# Design review: a nanobody against a YlxR domain-containing protein

The target is a YlxR domain-containing protein from Actinomycetes.

Target sequence: MRTCIGCRKRESAVDLLRIVARDRDAGDGSRIVVVVPDPRRRLPGRGAWLHPLSACLSQAVRRRAFGRALRVSGHLDISALEQYLENRHEHS

Starting nanobody, numbered sequentially along the chain: QLQLVESGGGLVQAGGSMRLSCAASRNIVGFRVGWHRQAPGKQRELVAKIFLLRETYADSVKGRFTISRDNTKNTVYLQMNSLKVEDTAVYYCAAVNLDRGKTYWGQGTQVTVSS

Here is the predicted structure of the unmutated complex.
């Protein structure tokens, strides 16, 4: 069982998307933390869990849950998650 | 349900600017909201969309148009600069809750760019 960081409901991990943080250099010395979807659960590092739903992603953004759950600070880039959800629900 | 009302259209000279508004009847945070346009005899095409923090633009409008939102007013805007005659169309606001797939459309607002 894992908890979705958006809605905080406990679910079987089968129903949740694992997400991980990656550091990226911005090219000017500043730190960007990219939140990356890990649907195959193969990426190293601390993971967090999220329903693959726009409602849960929106709640996680509003509650600033990513930094807390992934134990990271700095500028967060969630564009990969946004694209993942759009592609999953393409032309929905 | 959700109602969308576009406003701000009208007649503008080529090279001019215009801002369209899409007012939603309720909170649309979490919805993907987009502007589409349809010129006479052409298929409706996506112009710009916004989902959470990400904006996407059609190639034909990149650098000229800017989509934005004001969540306190449940409103999404399309700022159109350097307008061309080719931008003449009816502009529609669309909002979709990706989790449910239903798309809501406004009635459209006419934009006419004169040479």
């Amino acid at each position: 069982m894992r908890t979705c960081i958006g809605c905080r409901k406990r679910e079987s991990a089968v129903d949740l998307l694992r997400i991980v943080a990656r550091d990226r250099d911005a090219g000017d010395g500043s730190r960007i933390v990219v939140v990356v979807p890990d649907p195959r659960r193969r990426l190293p590092g601390r993971g967090a869990w999220l329903h693959p739903l726009s409602a849960c992603l929106s709640q996680a953004v509003r509650r600033r849950a990513f930094g807390r759950a992934l134990r990271v600070s700095g500028h967060l880039d969630i564009s990969a998650l946004e694209q993942y959800l759009e592609n999953r629900h393409e032309h929905s | 349900q959700l109602q969308l009302v576009e406003s701000g259209g009208g007649l503008v000279q080529a090279g001019g600017s215009m801002r369209l508004s899409c007012a939603a009847s309720r909170n649309i945070v979490g919805f993907r909201v987009g502007w589409h346009r349809q010129a006479p005899g052409k298929q409706r095409e996506l112009v710009a969309k916004i989902f959470l923090l990400r904006e996407t633009y059609a190639d034909s409008v990149k650098g000229r148009f800017t989509i934005s939102r004001d969540n306190t007013k449940n409103t999404v805007y399309l700022q159109m600069n350097s307008l061309k005659v080719e931008d003449t169309a009816v502009y529609y606001c669309a909002a979709v809750n990706l989790d449910r797939g239903k798309t809501y459309w406004g009635q459209g607002t006419q934009v006419t760019v004169s040479s």

Every structure here, and every verdict on whether a substitution strengthens, weakens or preserves binding, is computed rather than measured.

## 1. Gly30 to Ala and Gly101 to Arg

Changing Gly30 to Ala and Gly101 to Arg brings a predicted gain in complex formation. Both glycines only graze the target. Ala30, in CDR1, now makes a backbone hydrogen bond with target Ser54, and Arg101, in CDR3, rests against target Ser92. Replacing glycines may also steady the loops, though neither substitution can be credited alone. This variant becomes the incumbent, the design on which the next is built.

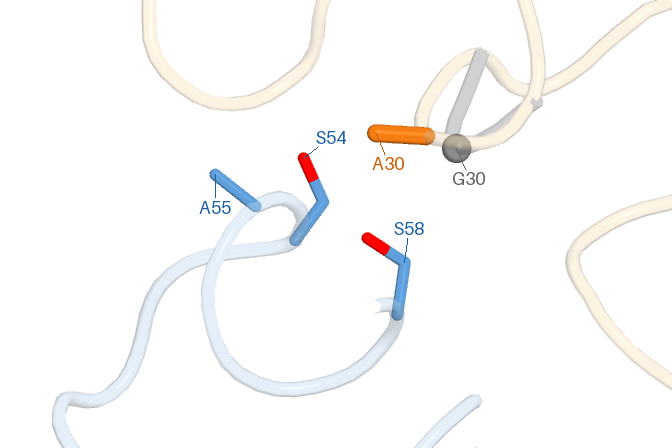
Gly30 to Ala beside target Ser54, Ala55 and Ser58, with the old residue gray, the new one orange and the target's residues blue. Here and below, any dashes link polar atoms that lie close in one sampled model; the text follows the consensus of the predictions, so the two can differ.

## 2. Arg32 to Tyr

Swapping Arg32 to Tyr is predicted to leave a far weaker binder. From CDR1, Arg32 forms salt bridges with target Glu86 and Glu90, a helical turn apart. Tyrosine still lies against Glu86 but has no charge to offer, and binder Phe51 also loses contact with Glu86. The missing charge pairing is the likeliest cause, and the incumbent keeps Arg32.

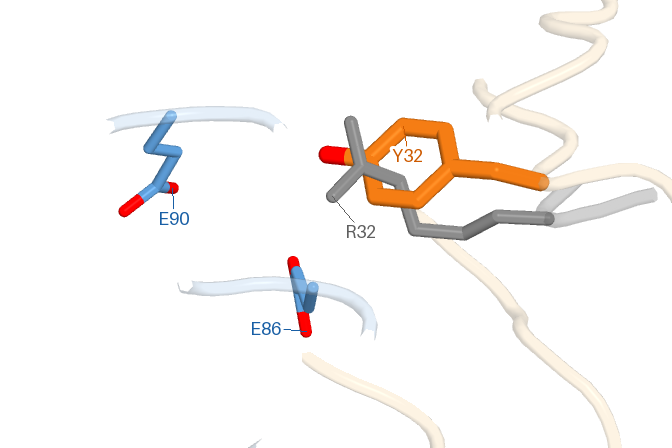
Arg32 to Tyr, with target Glu86 and Glu90.

## 3. Asp99 to Tyr and Arg101 to Gln

After changing Asp99 to Tyr and Arg101 to Gln, the modelled interface is much less stable. In CDR3, Asp99 sits against target Leu53 and Ser54, hydrogen bonding to the Ser54 side chain and the backbone of Ser54 and Ala55. These last residues begin a helix, where exposed amides typically welcome a carboxylate. The variant cannot be placed reliably on the target. A bulky, neutral tyrosine probably suits this site poorly, although Gln101 may contribute. Neither is kept.

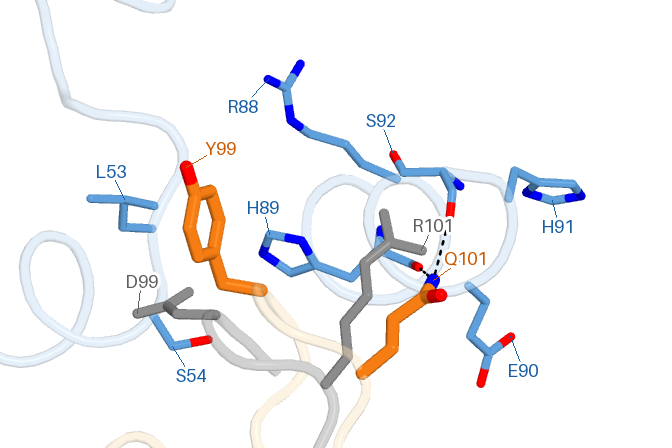
Asp99 to Tyr and Arg101 to Gln, with target Leu53, Ser54 and Arg88 through Ser92.

## 4. Val96 to Asn and Arg101 to Lys

For Val96 to Asn with Arg101 to Lys, the computed consequence is a large loss in binding. The contacts do not explain it. Position 96, in CDR3, has no lasting contact with the target as either residue, while Lys101 stays against target Ser92 and adds hydrogen bonds to it. One possibility is that the branched valine supports the loop's shape in a way asparagine cannot, but the paired substitutions leave this open. The incumbent stands.

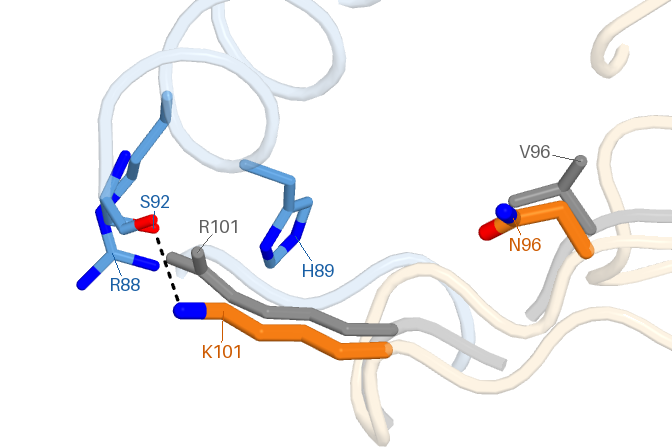
Val96 to Asn and Arg101 to Lys, with target Arg88, His89 and Ser92.

## 5. Val96 to Thr

Switching Val96 to Thr is expected to give an about equally good binder. Threonine has nearly the shape of valine and likewise makes no persistent target contact, which suggests that some polarity is acceptable here if the shape is preserved. Binder Phe51 loses its contact with target Glu86 at no evident cost. Val96 stays in the incumbent.

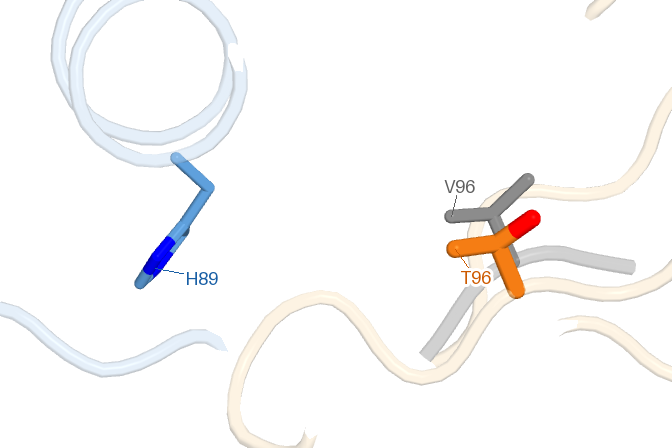
Val96 to Thr, with target His89.

## 6. Ala30 to Met and Leu98 to Tyr

The interface after Ala30 to Met and Leu98 to Tyr is predicted to be far less stable. In the incumbent, Ala30 lies close to target Ser54, and Leu98 of CDR3 leans on target Glu86 and His89. Both replacements are larger, so crowding at either site is plausible, but the variant yields no dependable arrangement in which to check this. Both are dropped.

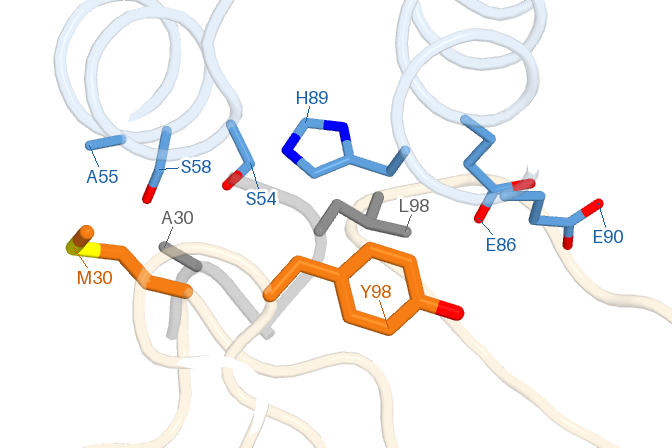
Ala30 to Met and Leu98 to Tyr, with target Ser54, Ala55, Ser58, Glu86, His89 and Glu90.

## 7. Ala30 to Ser and Val96 to Thr

Ala30 to Ser together with Val96 to Thr makes essentially no difference to predicted complex formation. Ser30 preserves the backbone hydrogen bond with target Ser54, and Thr96 again has no settled partner on the target. Since Thr96 is neutral alone, the small serine appears to be a fair stand-in for alanine. The incumbent is unchanged.

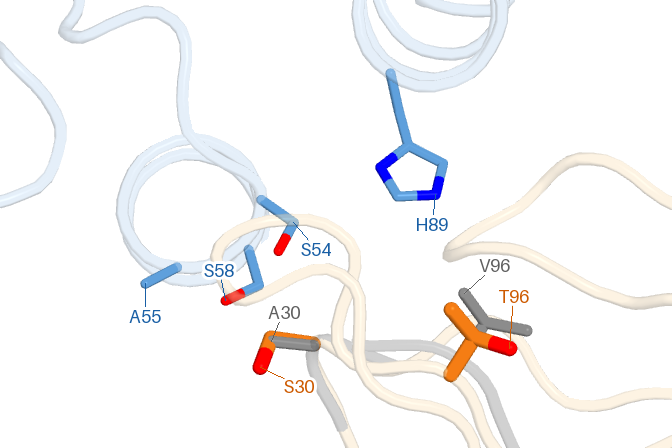
Ala30 to Ser and Val96 to Thr, with target Ser54, Ala55, Ser58 and His89.

## 8. Arg32 to His

Changing Arg32 to His leaves a much weaker binder in the prediction, with no well-defined position on the target. Histidine is shorter than arginine and mostly uncharged at neutral pH, so it is unlikely to reproduce the salt bridges to target Glu86 and Glu90. Taken with the tyrosine result, this points to a need for positive charge and reach. Arg32 remains.

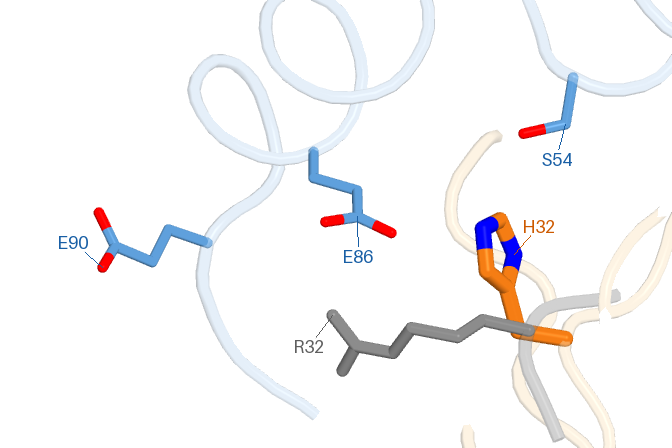
Arg32 to His, with target Ser54, Glu86 and Glu90.

## 9. Leu53 to Gln and Asp99 to Glu

With binder Leu53 changed to Gln and Asp99 to Glu, the computed interface is less stable. In CDR2, Gln53 keeps the backbone hydrogen bond with target Glu82 but gives up leucine's nonpolar contact with target Ile78. Glu99 still hydrogen bonds to target Ser54 and now to His89, but loses the bond to the Ala55 backbone. Binder Ala30 also trades its hydrogen bond with Ser54 for simple contact. The cost may lie in the lost Ile78 packing, a poorer fit of the longer acid, or both. Neither substitution is carried forward.

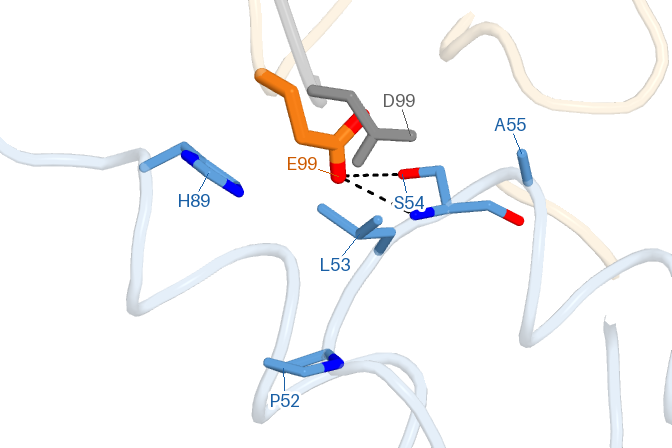
Asp99 to Glu, with target Pro52, Leu53, Ser54, Ala55 and His89.

## 10. Lys49 to Phe and Arg101 to Tyr

The predicted effect of Lys49 to Phe with Arg101 to Tyr is a heavy loss in complex formation. In the incumbent, Lys49 of CDR2 forms a salt bridge with target Glu86, and Arg101 touches target Ser92. The variant has no trustworthy bound structure. Removing positive charge near an acidic helix is a reasonable explanation, though the added rings could also fit badly and the two positions cannot be separated. The incumbent holds.

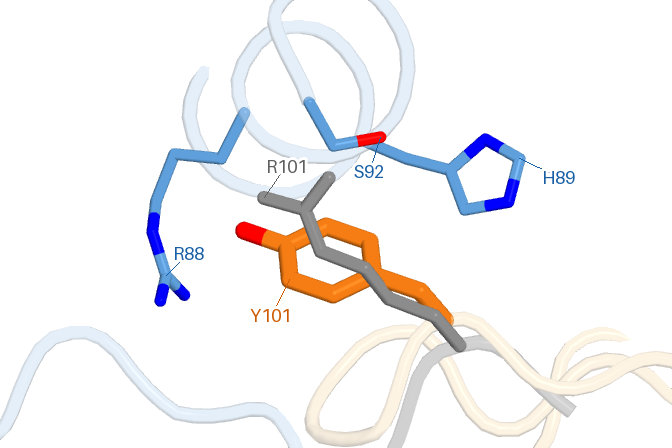
Arg101 to Tyr, with target Arg88, His89 and Ser92.

## 11. Val29 to Ala and Phe51 to Ile

Swapping Val29 to Ala and Phe51 to Ile is expected to weaken the binder greatly. Val29, in CDR1, only brushes target Ser58, whereas Phe51, in CDR2, lies across target Ser54, Glu82, Leu85 and Glu86, spanning two helices. How the variant would sit is unresolved. Loss of the broad ring is the stronger suspect, but this pair does not isolate it. Neither is adopted.

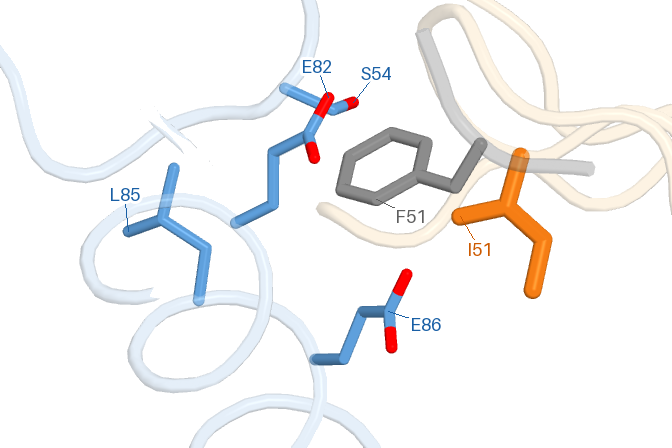
Phe51 to Ile, with target Ser54, Glu82, Leu85 and Glu86.

## 12. Leu52 to Met

The modelled interface after Leu52 to Met is about as stable as before. This CDR2 leucine nestles against target Leu57, Ser58 and Glu82. Methionine keeps those contacts and extends to target Ser54, while binder Arg54 loses its packing against Glu82. The site seems to accept another hydrophobic side chain of similar size, with no net benefit from the extra reach. The incumbent retains Leu52.

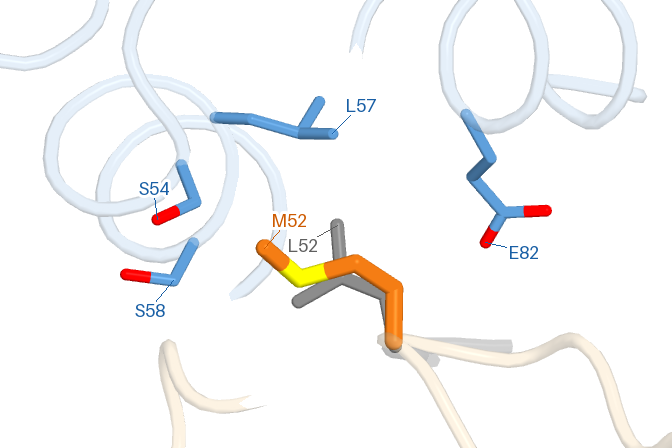
Leu52 to Met, with target Ser54, Leu57, Ser58 and Glu82.

## 13. Phe51 to Gln

Phe51 to Gln produces a large loss in computed binding, and no reliable complex emerges. Glutamine is flexible and polar, and probably cannot replace the flat nonpolar surface that covers target Leu85 and its neighbors. As a lone substitution, it shows that position 51 matters in its own right. Phe51 stays.

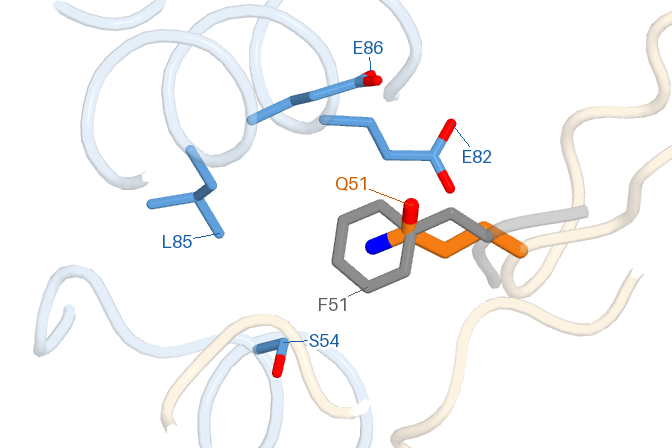
Phe51 to Gln, with target Ser54, Glu82, Leu85 and Glu86.

## 14. Asp99 to Gln

Switching Asp99 to Gln is predicted to make a far weaker binder, whose placement on the target is uncertain. Glutamine can form hydrogen bonds, but it is longer than aspartate and uncharged. Polarity alone therefore seems insufficient at target Ser54 and Ala55, where the partially positive end of the helix should favor an acid. The incumbent keeps Asp99.

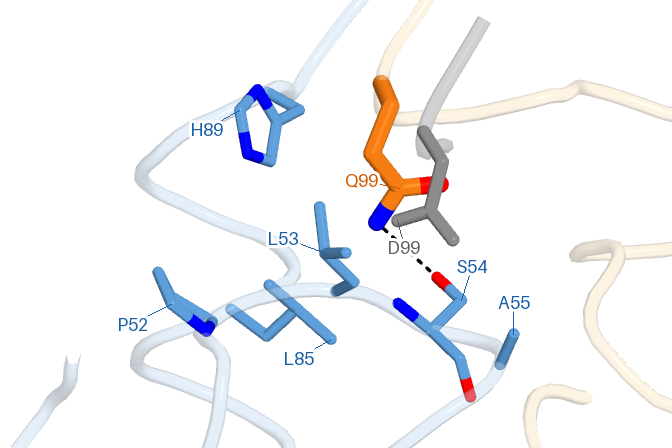
Asp99 to Gln, with target Pro52 through Ala55, Leu85 and His89.

## 15. Val29 to Glu

After Val29 to Glu, the interface is predicted to be more stable. Valine makes only glancing contact with target Ser58. Glutamate reaches target Arg62, one turn farther along the same helix, and forms a salt bridge. The gain likely comes from giving an underused position a complementary charge while the existing packing survives. Glu29 joins Ala30 and Arg101 in the new incumbent.

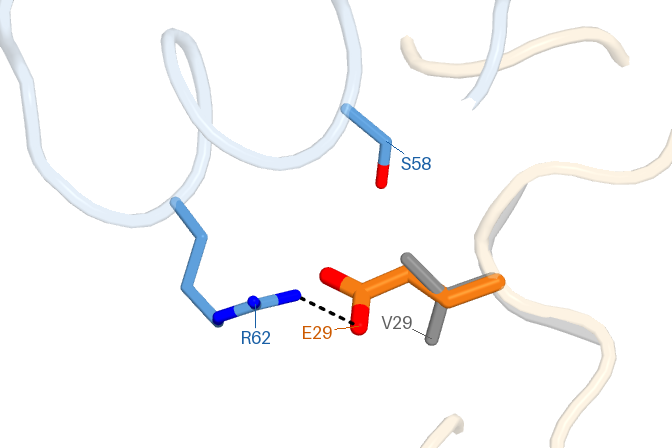
Val29 to Glu, with target Ser58 and Arg62.

## 16. Ala30 to Thr

For Ala30 to Thr, the modelled consequence is a loss in complex formation. Threonine keeps the backbone hydrogen bond with target Ser54 and adds packing there, yet binder Leu53 loses a contact it makes with target Val61 in the incumbent. Because serine is tolerated, the extra methyl group may be nudging the nanobody out of position. Ala30 is retained.

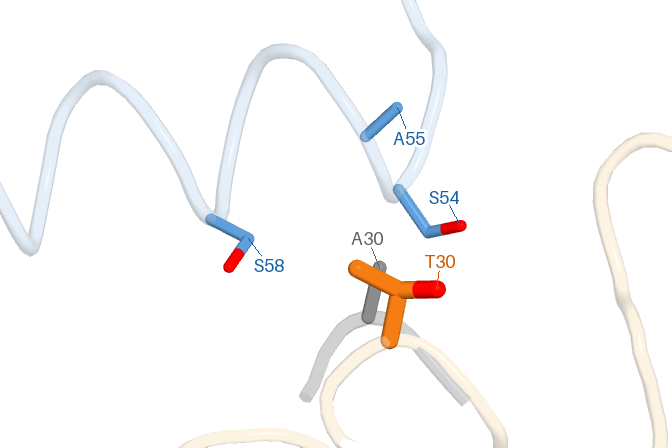
Ala30 to Thr, with target Ser54, Ala55 and Ser58.

## 17. Phe51 to Asn

Changing Phe51 to Asn is expected to leave a much weaker binder, and no convincing binding geometry is found. The incumbent's ring contacts target Ser54, Glu82 and Glu86, a spread that a short amide is unlikely to cover. Although these partners are polar, the result agrees with glutamine in suggesting that they are better served by a broad packing surface. The incumbent stands.

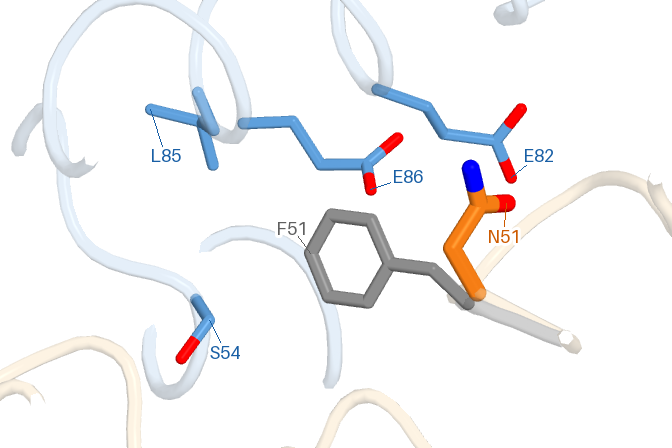
Phe51 to Asn, with the variant overlaid on the incumbent's pose beside target Ser54, Glu82, Leu85 and Glu86.

## 18. Phe51 to Gln and Leu53 to Gly

The computed interface after Phe51 to Gln and binder Leu53 to Gly is far less stable, with no clear bound orientation. Glycine removes the side chain that touches target Val61 and Ile78 and may loosen CDR2. However, Gln51 is already very damaging alone, so the cost of Gly53 cannot be read from this variant. Both are discarded.

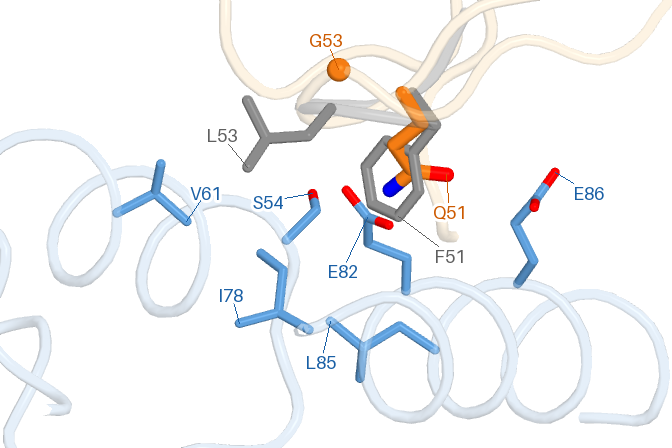
Phe51 to Gln and Leu53 to Gly, overlaid on the incumbent's pose beside target Ser54, Val61, Ile78, Glu82, Leu85 and Glu86.

## 19. Leu52 to Ile

Leu52 to Ile yields a predicted gain in complex formation. Isoleucine holds the contacts with target Leu57, Ser58 and Glu82 and adds target Val61. Meanwhile, binder Ala30 exchanges its backbone hydrogen bond with target Ser54 for packing. Leucine and isoleucine are the same size, so the benefit plausibly comes from shape: branching nearer the backbone seems to fit this hydrophobic patch better than leucine or methionine does. Ile52 enters the incumbent.

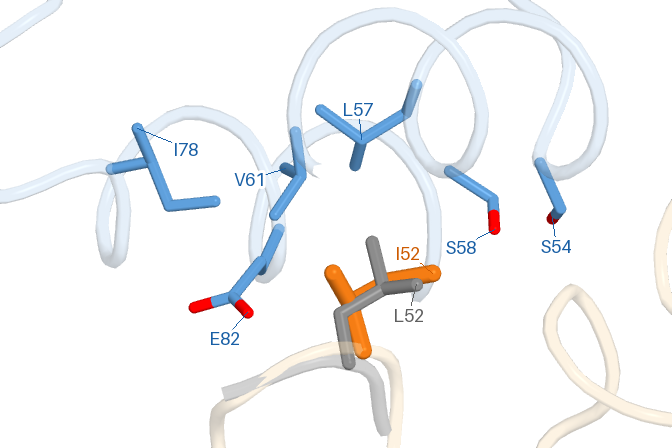
Leu52 to Ile, with target Ser54, Leu57, Ser58, Val61, Ile78 and Glu82.

## The resulting design

The best design of the series carries Val29 to Glu, Gly30 to Ala, Leu52 to Ile and Gly101 to Arg. It is predicted to bind far better than the starting nanobody, and its interface is modelled with confidence.

Final sequence: QLQLVESGGGLVQAGGSMRLSCAASRNIEAFRVGWHRQAPGKQRELVAKIFILRETYADSVKGRFTISRDNTKNTVYLQMNSLKVEDTAVYYCAAVNLDRRKTYWGQGTQVTVSS

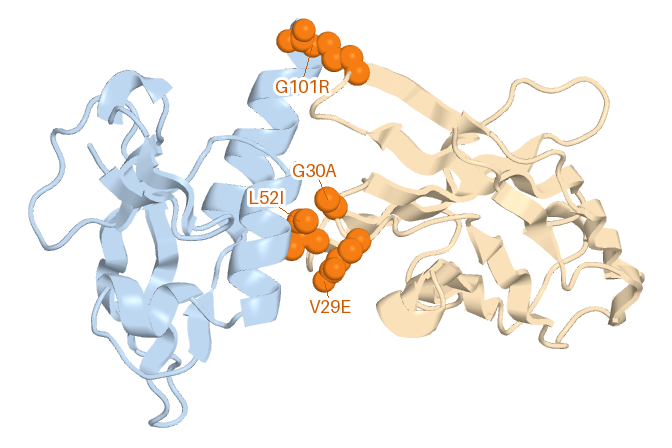
The whole final complex, with the target pale blue, the binder pale orange and the side chains that differ from the start as orange spheres.

## What this target wants from a binder

The predictions favor a hydrophobic CDR2 laid across the target's two helices. That means an aromatic ring at binder position 51, isoleucine at 52 against target Leu57 and Val61, and probably a nonpolar residue such as leucine at 53 against target Val61 and Ile78. Backbone hydrogen bonds from binder Leu53 and Arg54 to target Glu82 accompany this packing.

Around that center, they favor matched charges: binder Arg32 for target Glu86 and Glu90, binder Glu29 for target Arg62, and the short acid Asp99 for the helix start at target Ser54 and Ala55. Binder Lys49, Leu98 and Arg101 also make contacts and are sensible to keep, although they are changed only in pairs. Position 30 does best with a small residue, alanine or serine, and position 96 accepts valine or threonine.

The predictions argue against tyrosine or histidine at binder position 32, polar amides at 51, loss of the acid at 99 and added bulk at 30. They favor a new contact most when, as with Glu29 and Ile52, it leaves the CDR2 packing and the salt bridges intact.